The target is a DinB-like domain-containing protein from Capnocytophaga.

Target sequence: MTEQVFALHVATRNNLLTYLENVSPEQLAQIPTGFHNNIWWNIAHCVAQQQILCYKLSGLNFVVPETFVDTYKKGTYPDGHIPTAEEIQELRSLLISTQKQLQADYERGVFTNFTPYTTSYGYALTCIEDAIHFNNTHEGMHLGVVIALNYFAK

Starting binder sequence: QEITNLADFFEYLKSWSYAKDKGLKSIEVQGKTYTVEELHKLSSDFFRKHMDKDGDAALASMAKLEQ

Co-folded model of the target and the binder:
Amino acid sequence: MTEQVFALHVATRNNLLTYLENVSPEQLAQIPTGFHNNIWWNIAHCVAQQQILCYKLSGLNFVVPETFVDTYKKGTYPDGHIPTAEEIQELRSLLISTQKQLQADYERGVFTNFTPYTTSYGYALTCIEDAIHFNNTHEGMHLGVVIALNYFAK
Amino acid sequence: QEITNLADFFEYLKSWSYAKDKGLKSIEVQGKTYTVEELHKLSSDFFRKHMDKDGDAALASMAKLEQ
Repeated sequence: MTEQVFALHVATRNNLLTYLENVSPEQLAQIPTGFHNNIWWNIAHCVAQQQILCYKLSGLNFVVPETFVDTYKKGTYPDGHIPTAEEIQELRSLLISTQKQLQADYERGVFTNFTPYTTSYGYALTCIEDAIHFNNTHEGMHLGVVIALNYFAK
Repeated sequence: QEITNLADFFEYLKSWSYAKDKGLKSIEVQGKTYTVEELHKLSSDFFRKHMDKDGDAALASMAKLEQ
């Protein structure tokens, strides 16, 4: 697995950070009429789902609070709660730290077992490398959703 | 009418956002005049159909789009 797969993850996380830092808390929380999610949920979901794909499927504990994952994982919905400055700072920190921790854990050989999982996209995950590759595609999709929501929420 | 690809989606969405910000009632997109309401409906319908879902499902839905 090359450094380029992790460099791509860094680039995606930096783009998500830009939205988190430059969009008002009210706009982050807005659920446009007739829609089911918001910018905030899409950004937090990237962190939560990375933990599931890489750590849970490897039989490992999350490196973020379990309650965070439960709040933002697949199948959850935002309720329109406007994030506080503390919540925004926490998510900013998690976007950076969870990318760094995944790369460090991979380089240290932490991922020794994997539960096979076939995504609804049709891509089968059979090892941690598959999960890391798919996670890049998944977070790229959510960045595209964030870009679109930023136009709608204005 | 419906949007069938991502490039058109973002063009129509950007055009809607621009027209709304400028207080325009209509704007020309790809040689056709659309009202602000038409652009909003077209882009919102696309978003609800393909993007307002979990990322895995959104990827699957968009993989079936015309290029």

All structures and binding effects here are computed, not measured, and the predictions could be mistaken.

## Candidate 1

Does the K14D, D54F, D56N variant weaken or strengthen the binder's predicted association with the target?

Result: Weakens it greatly. In the starting binder, K14 rests against target Y151, while D54 touches target K74 and D56 forms a salt bridge with it. The variant cannot be placed reliably. Losing both acids beside that lysine may matter, but no replacement is isolated. The start remains the working design.

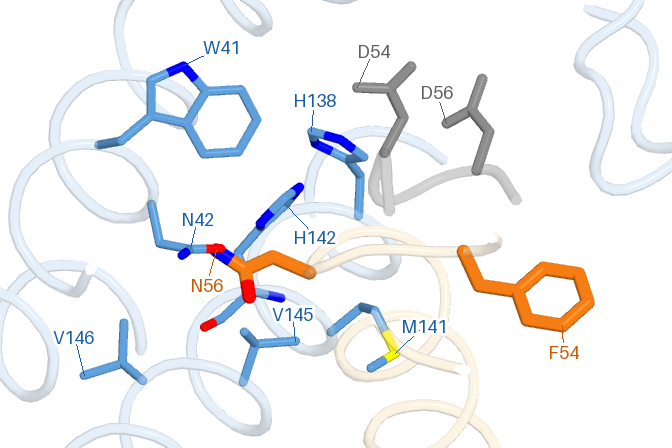
D56N and D54F overlaid on the earlier pose near target H138, M141 and H142, with old side chains gray, new ones orange and target residues blue. These views use one predicted model apiece and draw its polar contacts as dashes; a bond that most other predictions lack is treated as absent in the text.

## Candidate 2

Do D21E, S43T and A57E sacrifice binding strength?

Result: No, predicted strength improves. Binder position 21 has no steady contact before or after, and T43 meets target F152 as serine did. E57 grazes target S120, as alanine did, and now also K74, whose charge may suit it. Binder D54 gains a hydrogen bond to target H45. The credit cannot be divided, and all three replacements enter the working design.

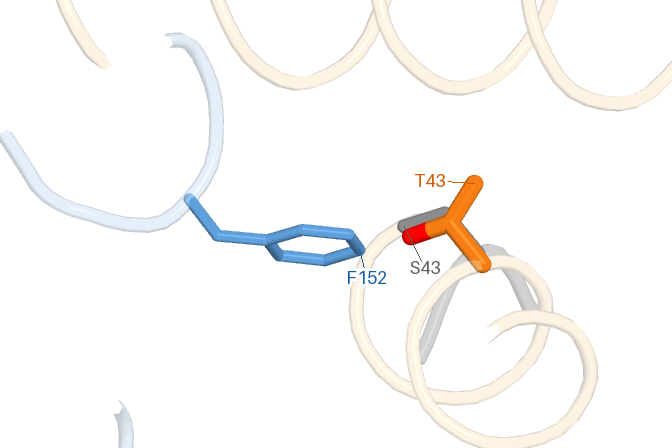
S43T beside target F152.

## Candidate 3

Suppose F10T, L13V and D56K were introduced into the binder. What would happen to its binding?

Result: It would probably weaken sharply. Binder F10 and L13 cover target I147, A148, Y151 and F152, and D56 bonds to target K74 and S120. No dependable pose emerges afterward. Smaller side chains may leave the hydrophobic patch underfilled, and lysine could repel K74.

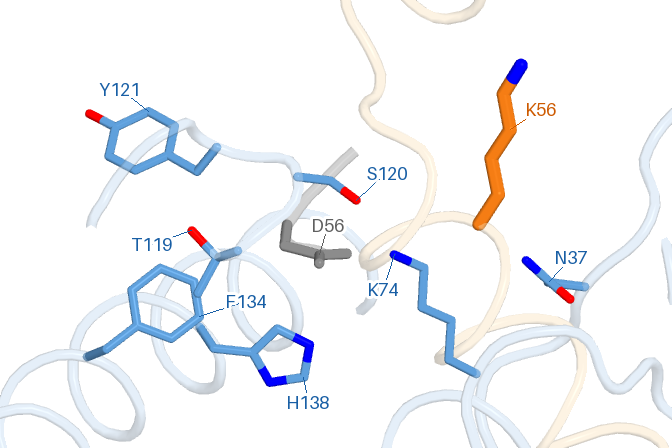
D56K superimposed on the earlier pose, near target K74, S120 and F134.

## Candidate 4

Do F10W, Y12P and E57K weaken or strengthen the predicted association?

Result: They weaken it greatly. The variant's position on the target is uncertain. Tryptophan may fit poorly where binder F10 meets target I147 and A148, and K57 brings positive charge toward target K74. Binder Y12 has no steady contact, but proline there could disrupt the first helix.

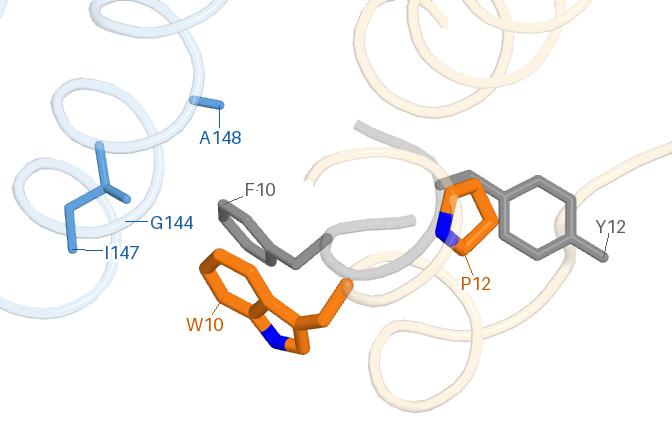
F10W and Y12P overlaid on the earlier pose, with target G144, I147 and A148.

## Candidate 5

Do F9L, D54Q and L59E sacrifice binding strength?

Result: Yes, a great deal of predicted strength is lost. Binder F9 lies against target A148 and F152, D54 hydrogen-bonds to target H45 and H138, and L59 nestles among target Y121, F134, T137 and M141. The new complex is too uncertain to read. Burying a charge in that largely nonpolar site is one plausible cost.

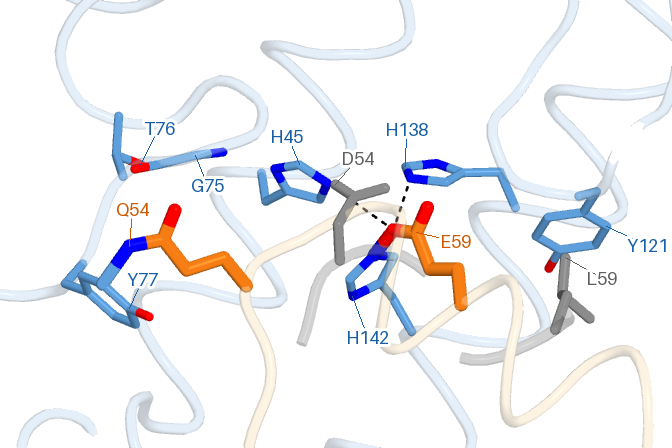
L59E and D54Q with target H45, Y121, H138 and H142.

## Candidate 6

Suppose the binder carried F10M, S17M and F47Y. What would happen to its binding?

Result: It would probably become much weaker. Binder F10 touches target I147 and A148, S17 touches target Y151, and F47 sits among target F35, V145, A148, L149 and F152. The variant finds no convincing placement. Tyrosine's hydroxyl may be unwelcome in such oily surroundings, though the other replacements could contribute.

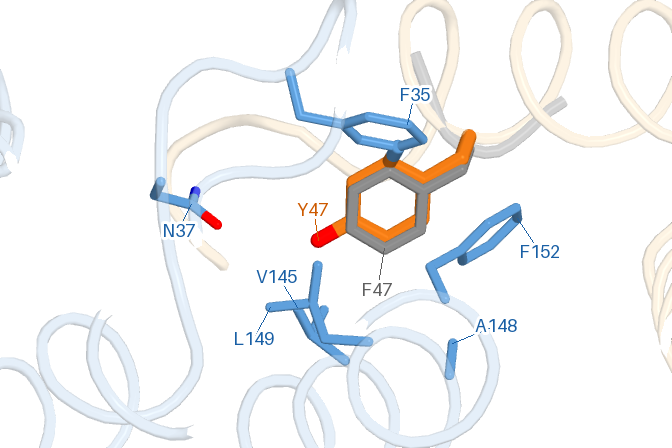
F47Y among target F35, V145, A148, L149 and F152.

## Candidate 7

Does the K14A, G55S, E57A variant weaken or strengthen the predicted association?

Result: Weakens it. Binder A14 still reaches target Y151, but A57 loses the light contacts with target K74 and S120. The backbone hydrogen bond from binder G55 to target H142 gives way to one between S55 and target H138. Binder M51, D54 and D56 lose contacts with target M141, H45 and F134, respectively, suggesting that even a small side chain at 55 may shift its neighbors.

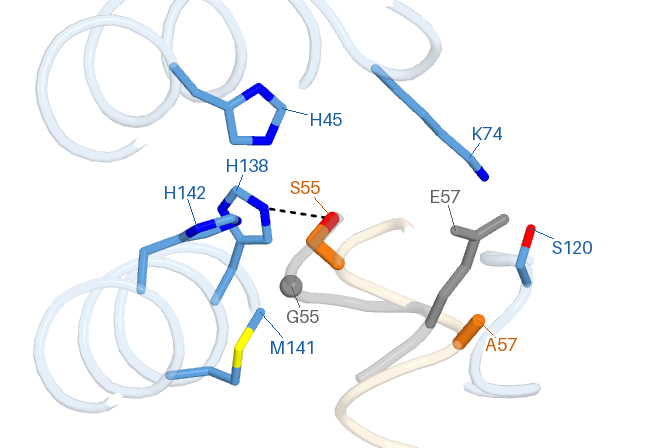
G55S and E57A near target K74, S120, H138 and H142.

## Candidate 8

Do F10G, W16H and G55R sacrifice binding strength?

Result: Yes, the predicted loss is large. No trustworthy pose remains. Glycine removes the binder ring that covers target I147 and A148, and histidine offers target F152 less surface than tryptophan. Arginine probably crowds the spot where the binder backbone bonds to target H142.

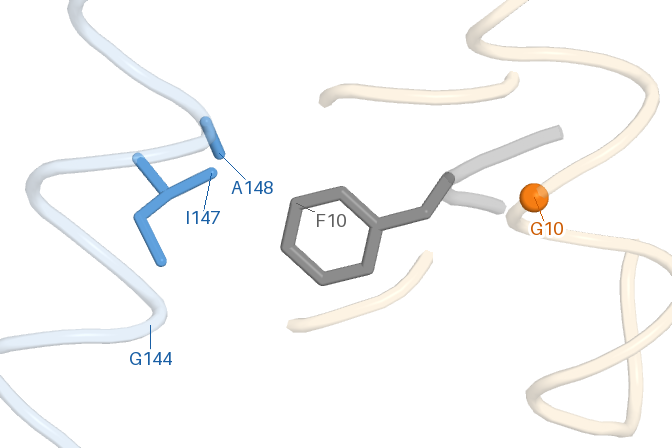
F10G set onto the earlier pose beside target G144, I147 and A148.

## Candidate 9

Suppose E11D, Y12F and Y18D were introduced. What would happen to binding?

Result: It would likely improve. None of these binder positions touches the target steadily, before or after. Binder D54 trades its hydrogen bond to target H45 for one to the backbone of target G75, but the contacts do not clearly explain the gain. All three replacements join the working design.

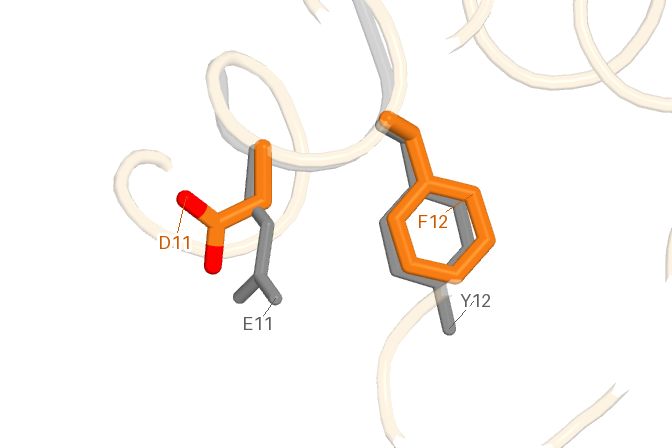
E11D and Y12F, with no target residue close enough to be drawn.

## Candidate 10

Do M51V, G55Q and A60Y weaken or strengthen the predicted association?

Result: They weaken it severely. Binder M51 touches target M141 and V145, G55 bonds to target H142, and A60 rests on target Y121. The variant cannot be positioned with confidence. Valine may fall short of methionine's reach, while glutamine and tyrosine add bulk where room may be scarce.

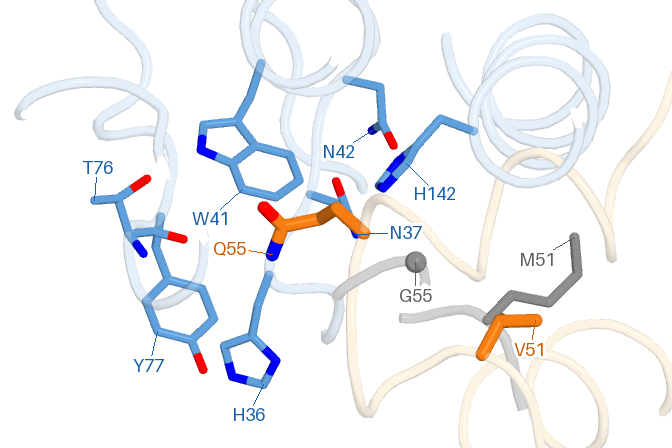
G55Q and M51V overlaid on the earlier pose, near target H36, N37, W41 and H142.

## Candidate 11

Does W16Y sacrifice binding strength?

Result: Yes, predicted strength is sacrificed. Binder W16 leans on target F152, whereas tyrosine makes no steady contact. As this is the only replacement, tryptophan's larger ring system appears to supply reach that tyrosine lacks.

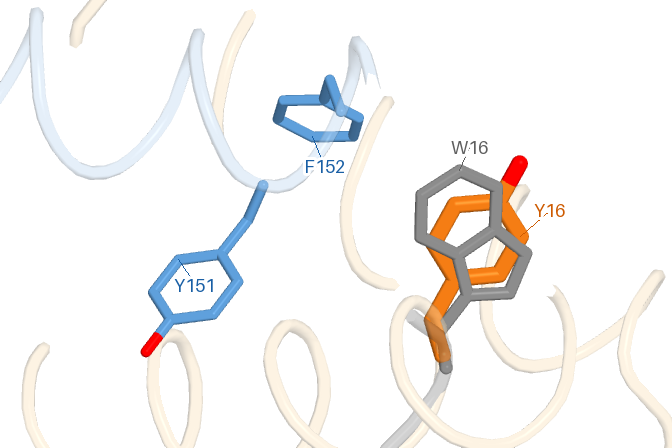
W16Y beside target Y151 and F152.

## Candidate 12

Suppose the binder took on M51L, D56T and L59V. What would happen to its binding?

Result: It would probably weaken considerably. Binder L51 only brushes target N37 and V145, giving up M141. T56 keeps a hydrogen bond to target S120 but loses the K74 salt bridge, and V59 no longer reaches target T137. Binder A58 and M62 also leave target M141, and D54 loses its bond to target G75. The shorter side chains seem to loosen this whole region.

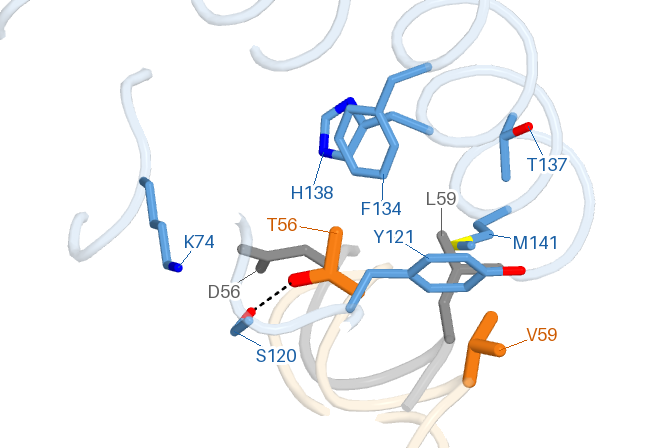
D56T and L59V near target K74, S120, Y121, T137 and M141.

## Candidate 13

Does the R48T variant weaken or strengthen the predicted association?

Result: Strengthens it. Both arginine and threonine at binder position 48 lie against target F35, so the contacts leave the gain unexplained. A compact, uncharged side chain may simply sit more easily beside that ring. R48T is carried into the working design.

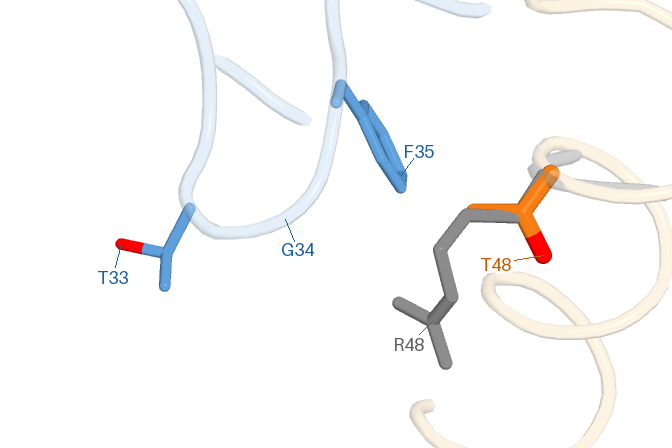
R48T next to target T33, G34 and F35.

## Candidate 14

Does F9L sacrifice binding strength?

Result: Yes, the predicted strength drops steeply. Binder F9 fits against target A148 and F152, and with leucine the pose becomes unreliable. Hydrophobicity alone seems insufficient, and the ring's size or flat shape probably matters. This replacement could by itself account for the outcome of candidate 5.

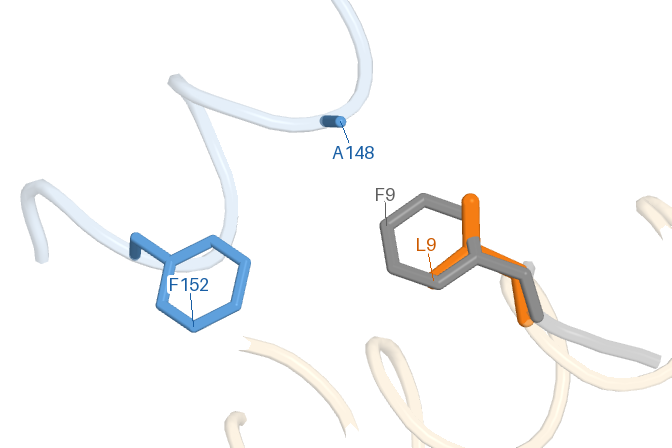
F9L with target A148 and F152.

## Candidate 15

Suppose H40D, T43H and F47Y were introduced. What would happen to binding?

Result: It would probably weaken markedly. Binder H40 skims target F152, while T43 and F47 rest against it. The variant has no credible placement. All three replacements add polarity around that ring. F47Y also appears in candidate 6, which makes it a suspect, though it is never tested alone.

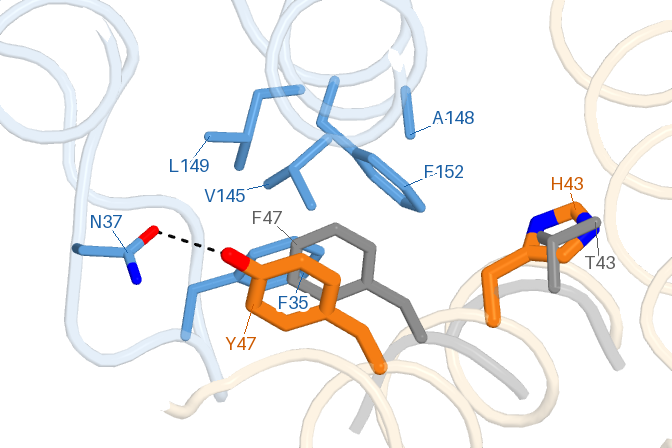
F47Y and T43H near target F35, L149 and F152.

## Candidate 16

Do W16Y, E57D and L59F weaken or strengthen the predicted association?

Result: They weaken it greatly. Binder Y16 only just reaches target F152, and A60 loses touch with target Y121. F59 keeps leucine's partners. D57 retains the salt bridge that E57 now makes with target K74 and adds a hydrogen bond to target S120, while binder K20 gains one to the backbone of target K154. These extra bonds evidently do not compensate, and W16Y is already unfavorable alone.

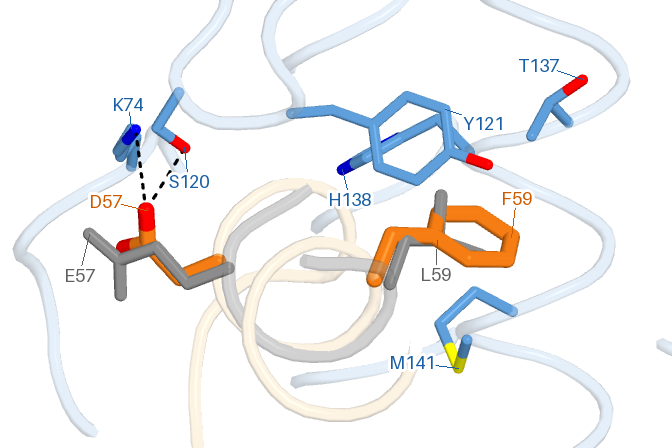
L59F and E57D near target K74, S120, Y121 and M141.

## Candidate 17

Does L59F alone sacrifice binding strength?

Result: Yes, the computed loss is large. Phenylalanine touches target Y121, T137 and M141 just as binder L59 does, so the contacts do not reveal why. The site may fit leucine's shape closely and accommodate a rigid ring poorly. This replacement could explain much of the decline in candidate 16.

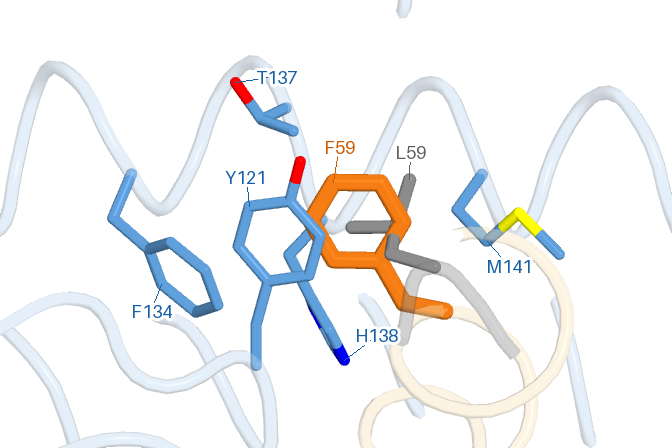
L59F among target Y121, F134, T137, H138 and M141.

## Candidate 18

Suppose W16K, S44N and A60Y were introduced. What would happen to binding?

Result: It would probably weaken drastically. Binder W16, S44 and A60 touch target F152, F35 and Y121, respectively, and the variant's pose is in doubt. Lysine removes an aromatic contact, and the other two replacements enlarge small residues that may have little space.

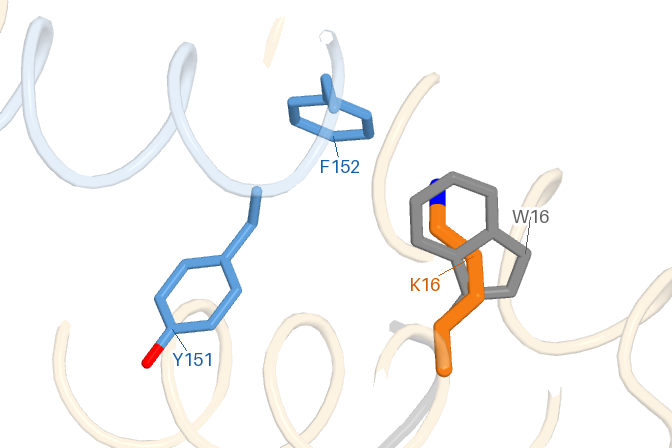
W16K superimposed on the earlier pose, beside target Y151 and F152.

## What the predictions favor

The best design is candidate 13, which carries E11D, Y12F, Y18D, D21E, S43T, R48T and A57E. It is predicted to bind far better than the start, with a confidently modelled interface.

Final binder sequence: QEITNLADFFDFLKSWSDAKEKGLKSIEVQGKTYTVEELHKLTSDFFTKHMDKDGDEALASMAKLEQ

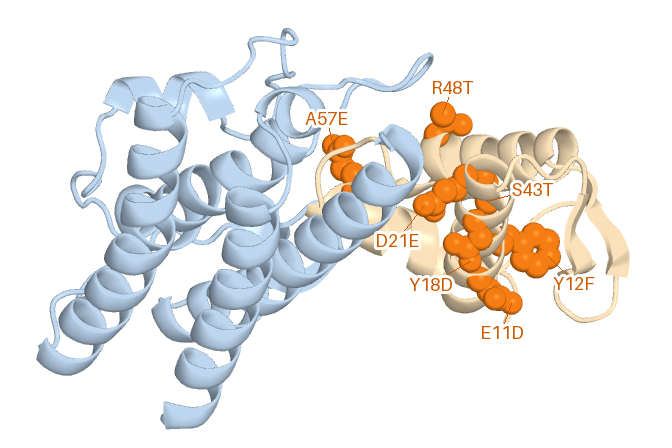
The final complex, with the target pale blue, the binder pale orange and side chains that differ from the start as orange spheres.

The predictions favor large hydrophobic binder residues over target I147, A148, Y151 and F152: F9, F10, L13 and W16, with F47 spanning across to target F35. Single replacements support phenylalanine at 9, tryptophan at 16 and threonine over arginine at 48. Near target Y121 and M141, leucine is preferred to phenylalanine at binder position 59, with M51, A58 and M62 adding nonpolar contacts.

The polar part of the target appears to suit acidic binder residues. D52, never varied, hydrogen-bonds to target H36 and N37, and D54 to target H45 and H138. D56 and E57 pair with target K74, while G55 presents its backbone to target H142.

Avoid shrinking the aromatic residues at 9 and 16 or placing a ring at 59. On the weaker evidence of combined replacements, also avoid replacing F10, adding a hydroxyl at 47, enlarging 55 or 60, and removing negative charge near target K74.